Researcher: The target is a bacterial VRR-NUC domain-containing protein, with this sequence: MRESGIQRNILKALNALPQTKAINLHGSAYMEAGTPDLLCVSKGRVYFLEVKRPGHKATSIQQHVQRAWRDAGARVAVVTSASEALQVVSQSYPDSNEG

The starting minibinder is: MVKVEISFNLKKKPIAKFKVEYPDGSTVDVKITKKNGRATLEMIIKDKNGKIIDENKMKMPKPIAELLAELYEDLFKELEQ

Co-folded model of the target and the binder:
């Protein structure tokens, strides 16, 4: 399955959640290199989601950009499926994922 | 029932405030401000007793802040309906 198909499935799943709205950042007029694929607001919290095919990892450059966003206070996650994206945004207490 | 307050300071664009009270009494407060061509989002979530259970401050480029303001506005207007 191509990444664009995975992105579409994730957007569909996220936008079906209560108190949740998500968009594809690469389809907006705002285009900066290394920007995560998806922007999501869920229950007041902001998430940036980087979408990868199963078995694929973020490159060193992507990891560097993700760290810069986290240093700026953003919540950034790498996801490979709608199920993973739902797990990320459905948590009520971010600190419970200290593993 | 969700109670939503939305306000904008038109003299200091883009400045936006969103306040949501959920049926269980918990609240979300979001403030987006602009400084020196960049933007900051401040978010506070409180439980029904007013205890802060989450708090975040995020810096971002102005275009991202404008997208976030649109997302919050769209989301909260849909919840009011």
């Amino acid at each position: 399955m191509r990444e664009s198909g995975i992105q579409r499935n994730i957007l569909k799943a996220l936008n079906a959640l209560p108190q949740t709205k998500a968009i594809n950042l690469h389809g907006s007029a705002y285009m900066e290199a290394g920007t995560p694929d998806l922007l999501c607001v869920s229950k007041g919290r902001v998430y940036f989601l980087e979408v990868k095919r199963p078995g694929h990892k973020a490159t060193s450059i992507q990891q560097h950009v993700q760290r810069a966003w986290r240093d700026a206070g953003a919540r950034v996650a790498v996801v490979t499926s709608a199920s993973e994206a739902l797990q990320v945004v459905s948590q009520s207490y971010p600190d419970s994922n200290e593993g | 029932m969700v109670k939503v307050e939305i306000s904008f300071n038109l003299k200091k664009k883009p400045i936006a405030k969103f306040k949501v009270e959920y049926p269980d009494g918990s609240t979300v407060d979001v403030k987006i401000t602009k400084k020196n061509g960049r933007a900051t989002l401040e978010m506070i979530i409180k439980d029904k007793n007013g205890k802060i259970i989450d708090e975040n401050k995020m810096k971002m480029p102005k275009p991202i802040a404008e997208l976030l303001a649109e997302l919050y506005e769209d989301l909260f207007k849909e919840l009011e309906q």

Modeller: Every structure and every effect on binding discussed here is a computational prediction rather than a measurement.

Researcher: The first design puts Y22F in the binder's strand 2, N56Q in strand 5 and L79K in the helix. How does it fare?

Modeller: It ranks far worse than the start, which stays the incumbent. Originally, binder Y22 and L79 rest against target Q19, and binder N56 hydrogen-bonds to the backbone of target G73. The replacements remove a hydroxyl, lengthen an amide and add a charge, but the variant has no reliable placement, so the cause is unresolved.

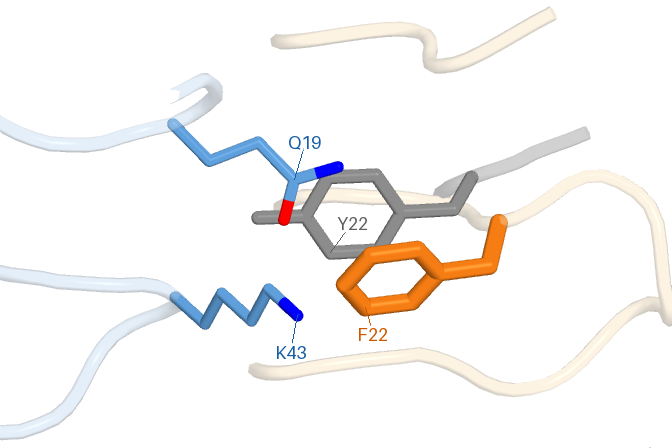
Y22F overlaid on the earlier pose near target Q19 and K43, with the old side chain gray, the new one orange and target residues blue. Each close-up shows one of several predicted models, with close polar atoms joined by dashes; the text counts only contacts that most of the models share.

Researcher: What about D54A and K59A in strand 5, with L75F in the helix?

Modeller: Predicted affinity is much lower. Alanine cannot keep binder D54's salt bridge to target R45, and phenylalanine may crowd the spot where leucine meets target Q19, T20, K21 and V41. Both are inferences, since the binding arrangement becomes uncertain.

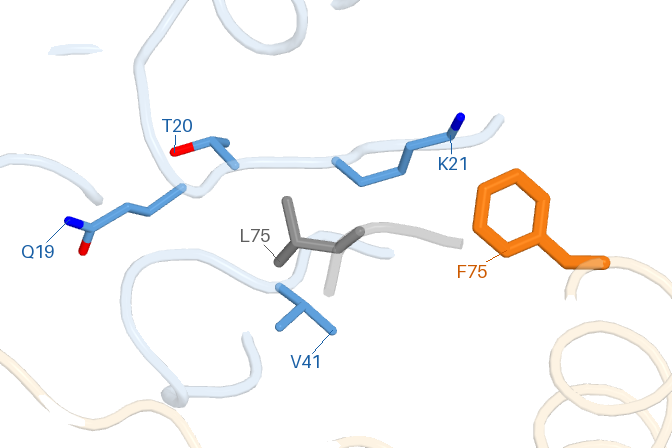
L75F superimposed on the earlier pose, beside target Q19, T20, K21 and V41.

Researcher: And K57R and K59L in strand 5, together with L75R?

Modeller: That is a far poorer predicted binder. Position 59 keeps its backbone hydrogen bond to target A72, and position 57 stays peripheral. Binder R75 loses leucine's contact with target V41, while target K21 switches its salt bridge from binder E78 to D74. A positive charge beside that lysine may be unfavorable, though no replacement is isolated.

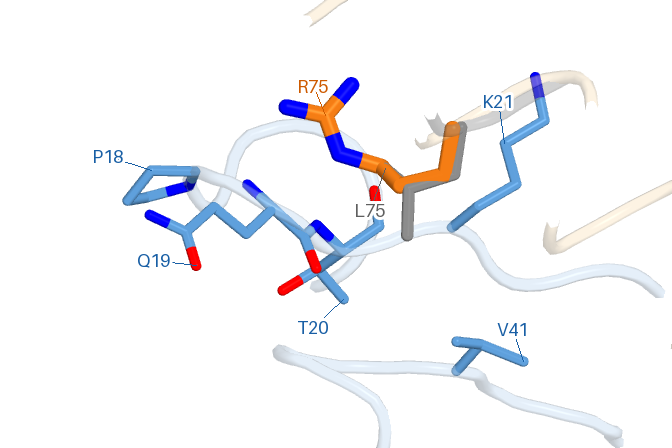
L75R with target Q19, T20, K21 and V41.

Researcher: What does V28T do alone, in strand 3?

Modeller: The ranking is essentially unchanged. Valine only grazes target K43 and G44, and the similarly sized, more polar threonine grazes just G44, so there seems little to lose. The start remains the incumbent.

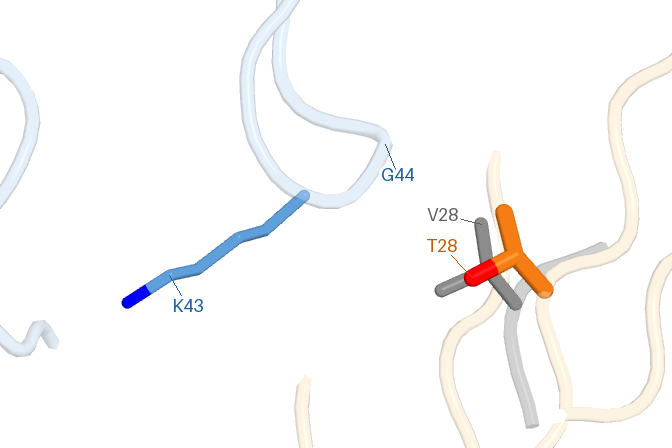
V28T near target K43 and G44.

Researcher: And V28I at the same position?

Modeller: It outperforms the start in silico and becomes the incumbent. Isoleucine settles against target G44, which valine only brushes. Its extra carbon probably helps close the gap to this target loop, where glycine leaves the backbone accessible.

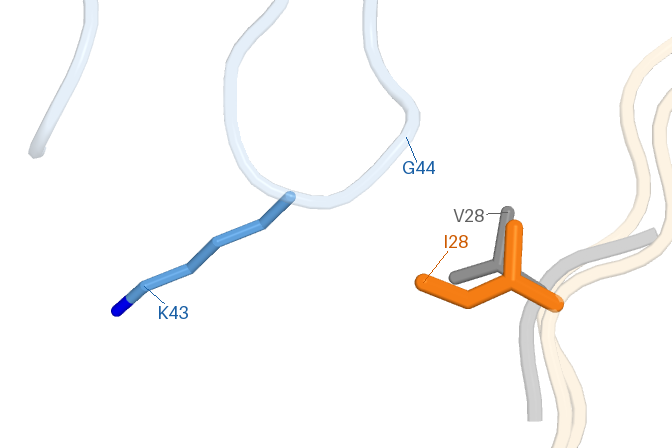
V28I beside target K43 and G44.

Researcher: With I28 carried forward, what comes of K59R in strand 5?

Modeller: Predicted affinity is about the same. Arginine keeps the positive charge and the backbone hydrogen bond to target A72, and also leans against that alanine. The added contact brings no evident benefit, so the incumbent keeps lysine.

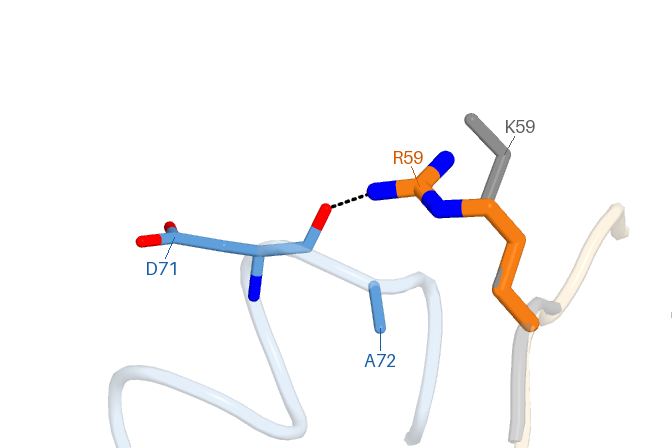
K59R with target D71 and A72.

Researcher: How does D54E do alongside the helix replacements Y72K and L75F?

Modeller: It underperforms badly in silico. In the incumbent, binder D54 forms salt bridges with target R45 and R75, while binder Y72 lies against target V41, G44 and V46 and hydrogen-bonds to the G44 backbone. A flexible, charged lysine plausibly suits that largely nonpolar patch poorly, but without a trustworthy pose I cannot apportion the loss.

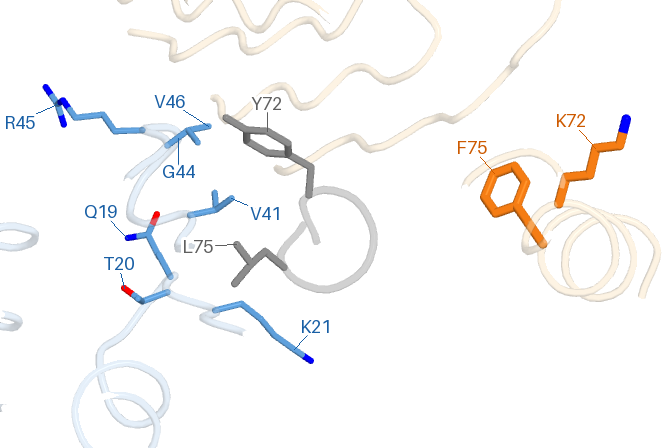
L75F and Y72K laid onto the earlier pose, with target Q19, K21, V41, G44 and V46.

Researcher: Suppose M43Q in strand 4 comes with D54Y and N56L.

Modeller: The design ranks far worse. Binder Y54 still touches target R45 but loses both salt bridges. Binder L56 trades the hydrogen bond to target G73 for contact with V46, G73 and A74, and binder Q43 gains a hydrogen bond to the target G44 backbone. Elsewhere, binder Y22 and I28 lose their contacts. The lost polar pairings may outweigh the gains, though the three effects are inseparable.

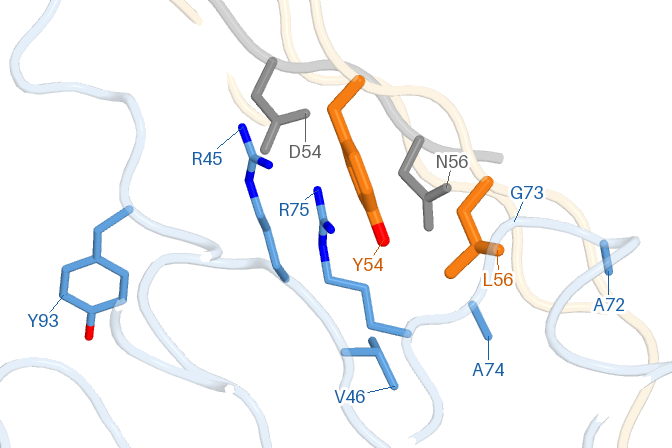
D54Y and N56L among target R45, V46, G73, A74 and R75.

Researcher: What about K19F in strand 2 and K34L in strand 3, with K59R?

Modeller: This is a better predicted binder, and all three replacements join I28 in the new incumbent. Binder R59 again rests against target A72, which made no clear difference alone. Positions 19 and 34 swap lysines for hydrophobic side chains, but neither touches the target consistently before or after, so the contacts do not explain the gain.

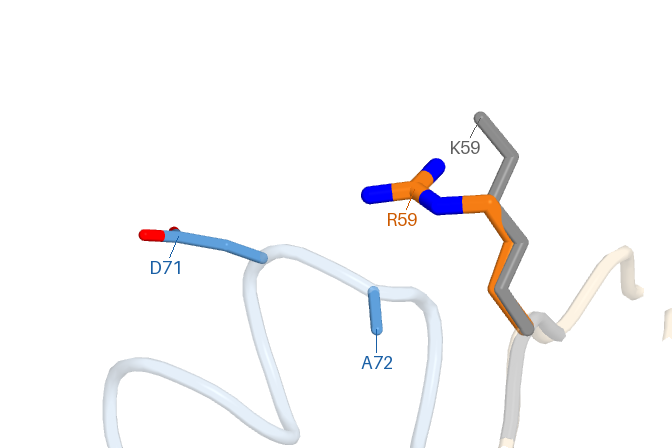
K59R next to target D71 and A72.

Researcher: How does P61W fare, in the loop before the binder's helix?

Modeller: It ranks level with the incumbent and is not kept. Proline lies against target W69, whereas tryptophan finds no lasting partner. Binder M60 also leaves W69, while binder I64 gains target M31. This edge of the interface appears to tolerate some rearrangement.

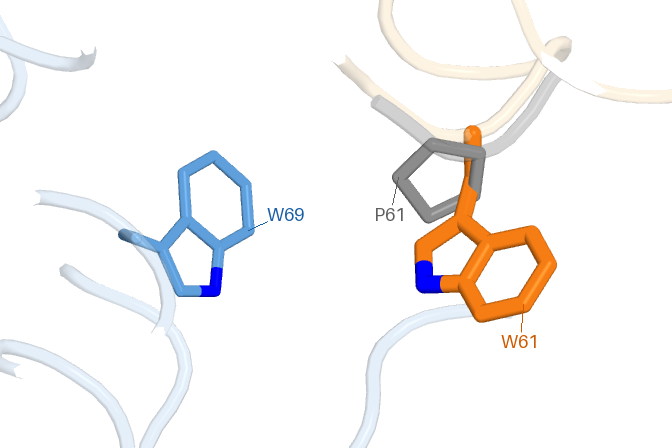
P61W and target W69.

Researcher: And K57R combined with L67E and E78R in the helix?

Modeller: There is no appreciable change in predicted affinity, so the incumbent stands. Binder E67 touches target I23 as leucine does, and position 57 stays peripheral. E78R turns a salt bridge with target K21 into a meeting of like charges, but binder D74 takes up the bridge, which may compensate.

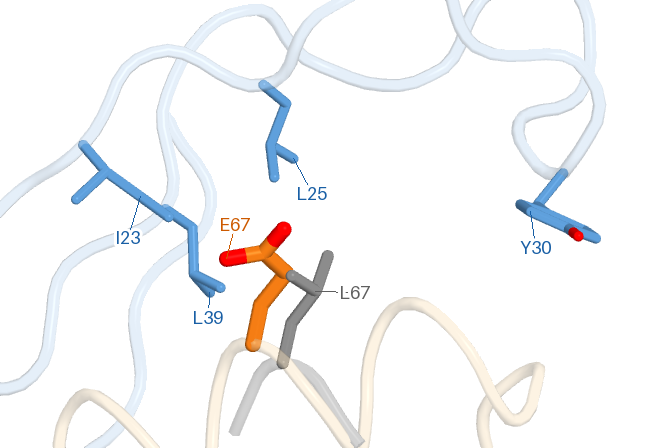
L67E with target I23, L25, Y30 and L39.

Researcher: What happens with L75I by itself?

Modeller: It is a comparable predicted binder, and leucine stays. Isoleucine meets the same target residues, Q19, T20, K21 and V41, although binder I64 loses touch with target F48. The different branching seems to matter little.

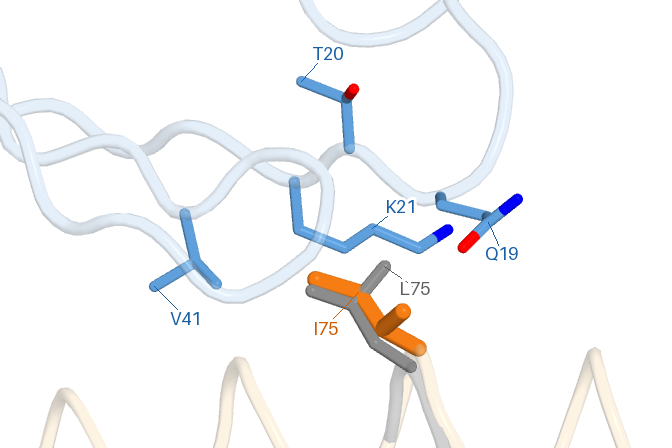
L75I beside target Q19, T20, K21 and V41.

Researcher: Then take I28L in strand 3, M58F in strand 5 and L75N in the helix.

Modeller: Together they are predicted to destabilize the complex. Binder L28 keeps target G44 but loses K43, and binder F58 retains methionine's partners. Binder N75 hydrogen-bonds to the target Q19 backbone but gives up T20 and V41. The hydrogen bonds from binder Y22 to target Q19 and binder R59 to target A72 also disappear. The rigid ring might nudge strand 5, but no single replacement can be blamed.

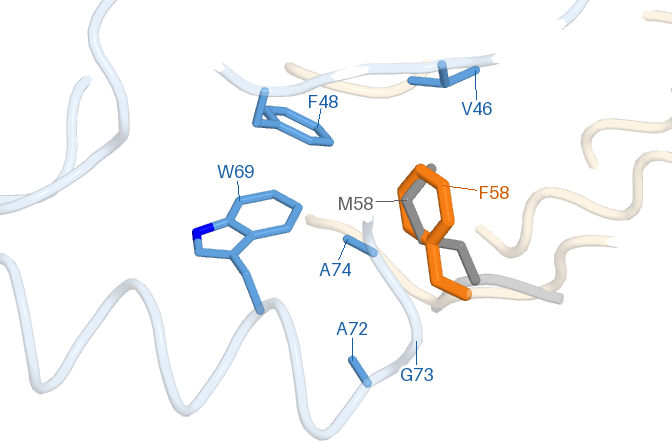
M58F among target V46, F48, G73 and A74.

Researcher: What does M58N do alone?

Modeller: The design ranks about the same and is not adopted. The shorter, polar asparagine keeps target G73 and A74 but no longer reaches V46 and F48, and binder M60 loses target W69. Methionine's hydrophobic contacts therefore seem less important than they look.

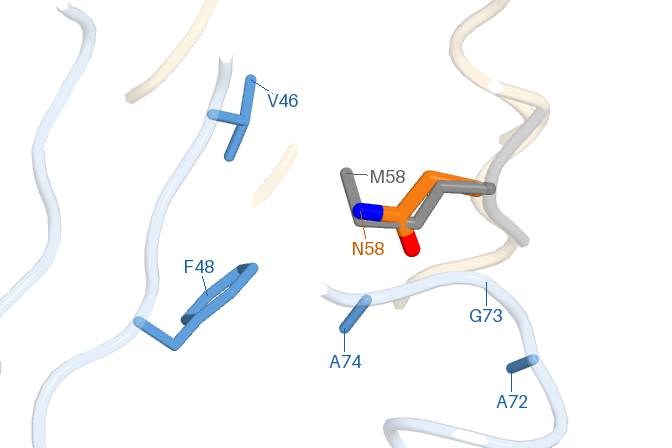
M58N with target V46, F48, G73 and A74.

Researcher: And L75S, back in the helix?

Modeller: Predicted affinity holds roughly steady, leaving the incumbent in place. Serine keeps target Q19, T20 and K21 but loses V41. Binder E78 exchanges its salt bridge to target K21 for a hydrogen bond to the Q19 backbone, and binder P63 and I64 lose target Y30 and F48, respectively. A large hydrophobic residue is apparently optional at binder position 75, so losing V41 is unlikely by itself to explain the earlier setbacks.

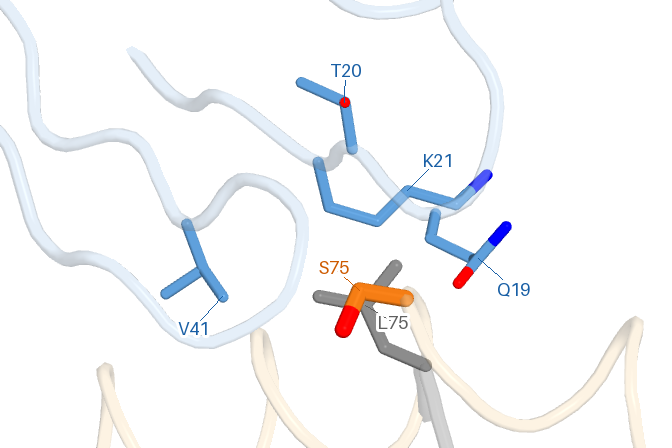
L75S near target Q19, T20, K21 and V41.

Researcher: What if R59K restores the original lysine in strand 5?

Modeller: It performs on a par with the incumbent in silico, and arginine stays. The backbone hydrogen bond to target A72 survives, and only the extra contact goes. This suggests that the earlier gain owes more to K19F, K34L or both.

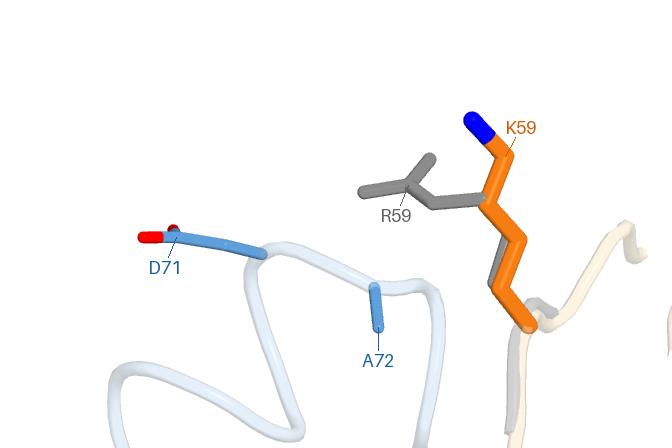
R59K beside target D71 and A72.

Researcher: How about P63A, near the beginning of the helix?

Modeller: The ranking hardly moves, so proline is retained. Alanine still sits against target Y30, though binder I64 loses target F48. Either small nonpolar side chain seems adequate beside that tyrosine.

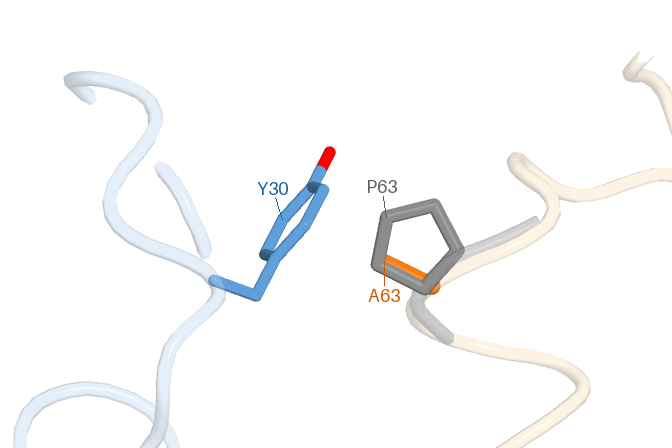
P63A with target Y30.

Researcher: And Y72E alone, in the middle of the helix?

Modeller: Predicted affinity is far lower, and the binder can no longer be placed with confidence. Tyrosine covers target V41, G44 and V46 and hydrogen-bonds to the G44 backbone. Glutamate removes both ring and hydroxyl and would bring a charge against the valines, a likely reason for the loss. That also makes Y72K a suspect in its earlier combination.

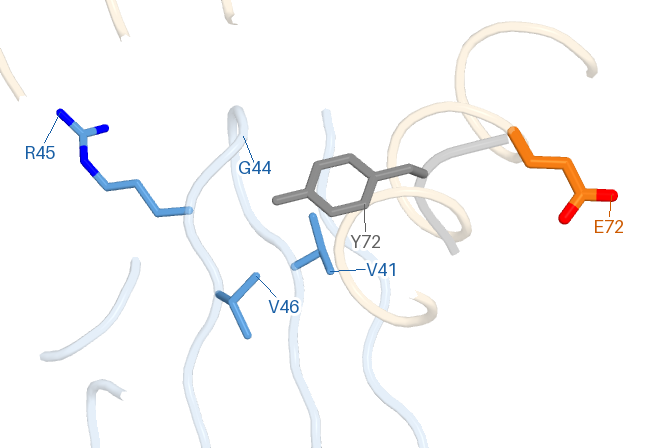
Y72E overlaid on the earlier pose, with target V41, G44, R45 and V46.

Researcher: Which design is best overall?

Modeller: The incumbent carrying K19F, V28I, K34L and K59R, which ranks better than the start and has a confidently predicted interface. Its sequence is: MVKVEISFNLKKKPIAKFFVEYPDGSTIDVKITLKNGRATLEMIIKDKNGKIIDENKMRMPKPIAELLAELYEDLFKELEQ

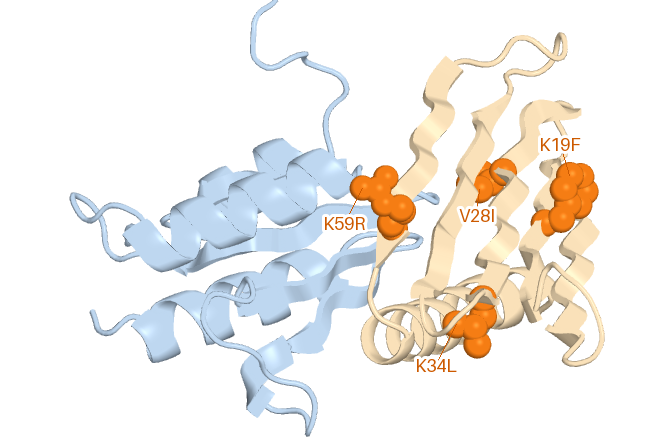
The whole final complex, with the target pale blue, the binder pale orange and side chains that differ from the start as orange spheres.

Researcher: So what does this target want from a binder?

Modeller: The predictions favor a helix that presents leucines 67, 68 and 71 to the target's hydrophobic I23, L39, V41 and V46, with tyrosine at binder position 72 bonding to the target G44 backbone. Isoleucine at binder position 28, against that same glycine, is the only replacement that helps alone. Along strand 5, they favor keeping D54 opposite target R45 and R75, and N56 opposite target G73, though that evidence comes only from combined replacements. Lysine or arginine serves at binder position 59, where the backbone makes the bond. Binder F19 and L34 accompany a gain that remains unexplained.

Binder positions 58, 61, 63, 67, 75 and 78 touch the target yet each tolerate some change. The clearest thing to avoid is a charge in place of binder Y72. Phenylalanine or arginine at binder position 75 also deserves caution, since each appears only in combinations with much lower predicted affinity.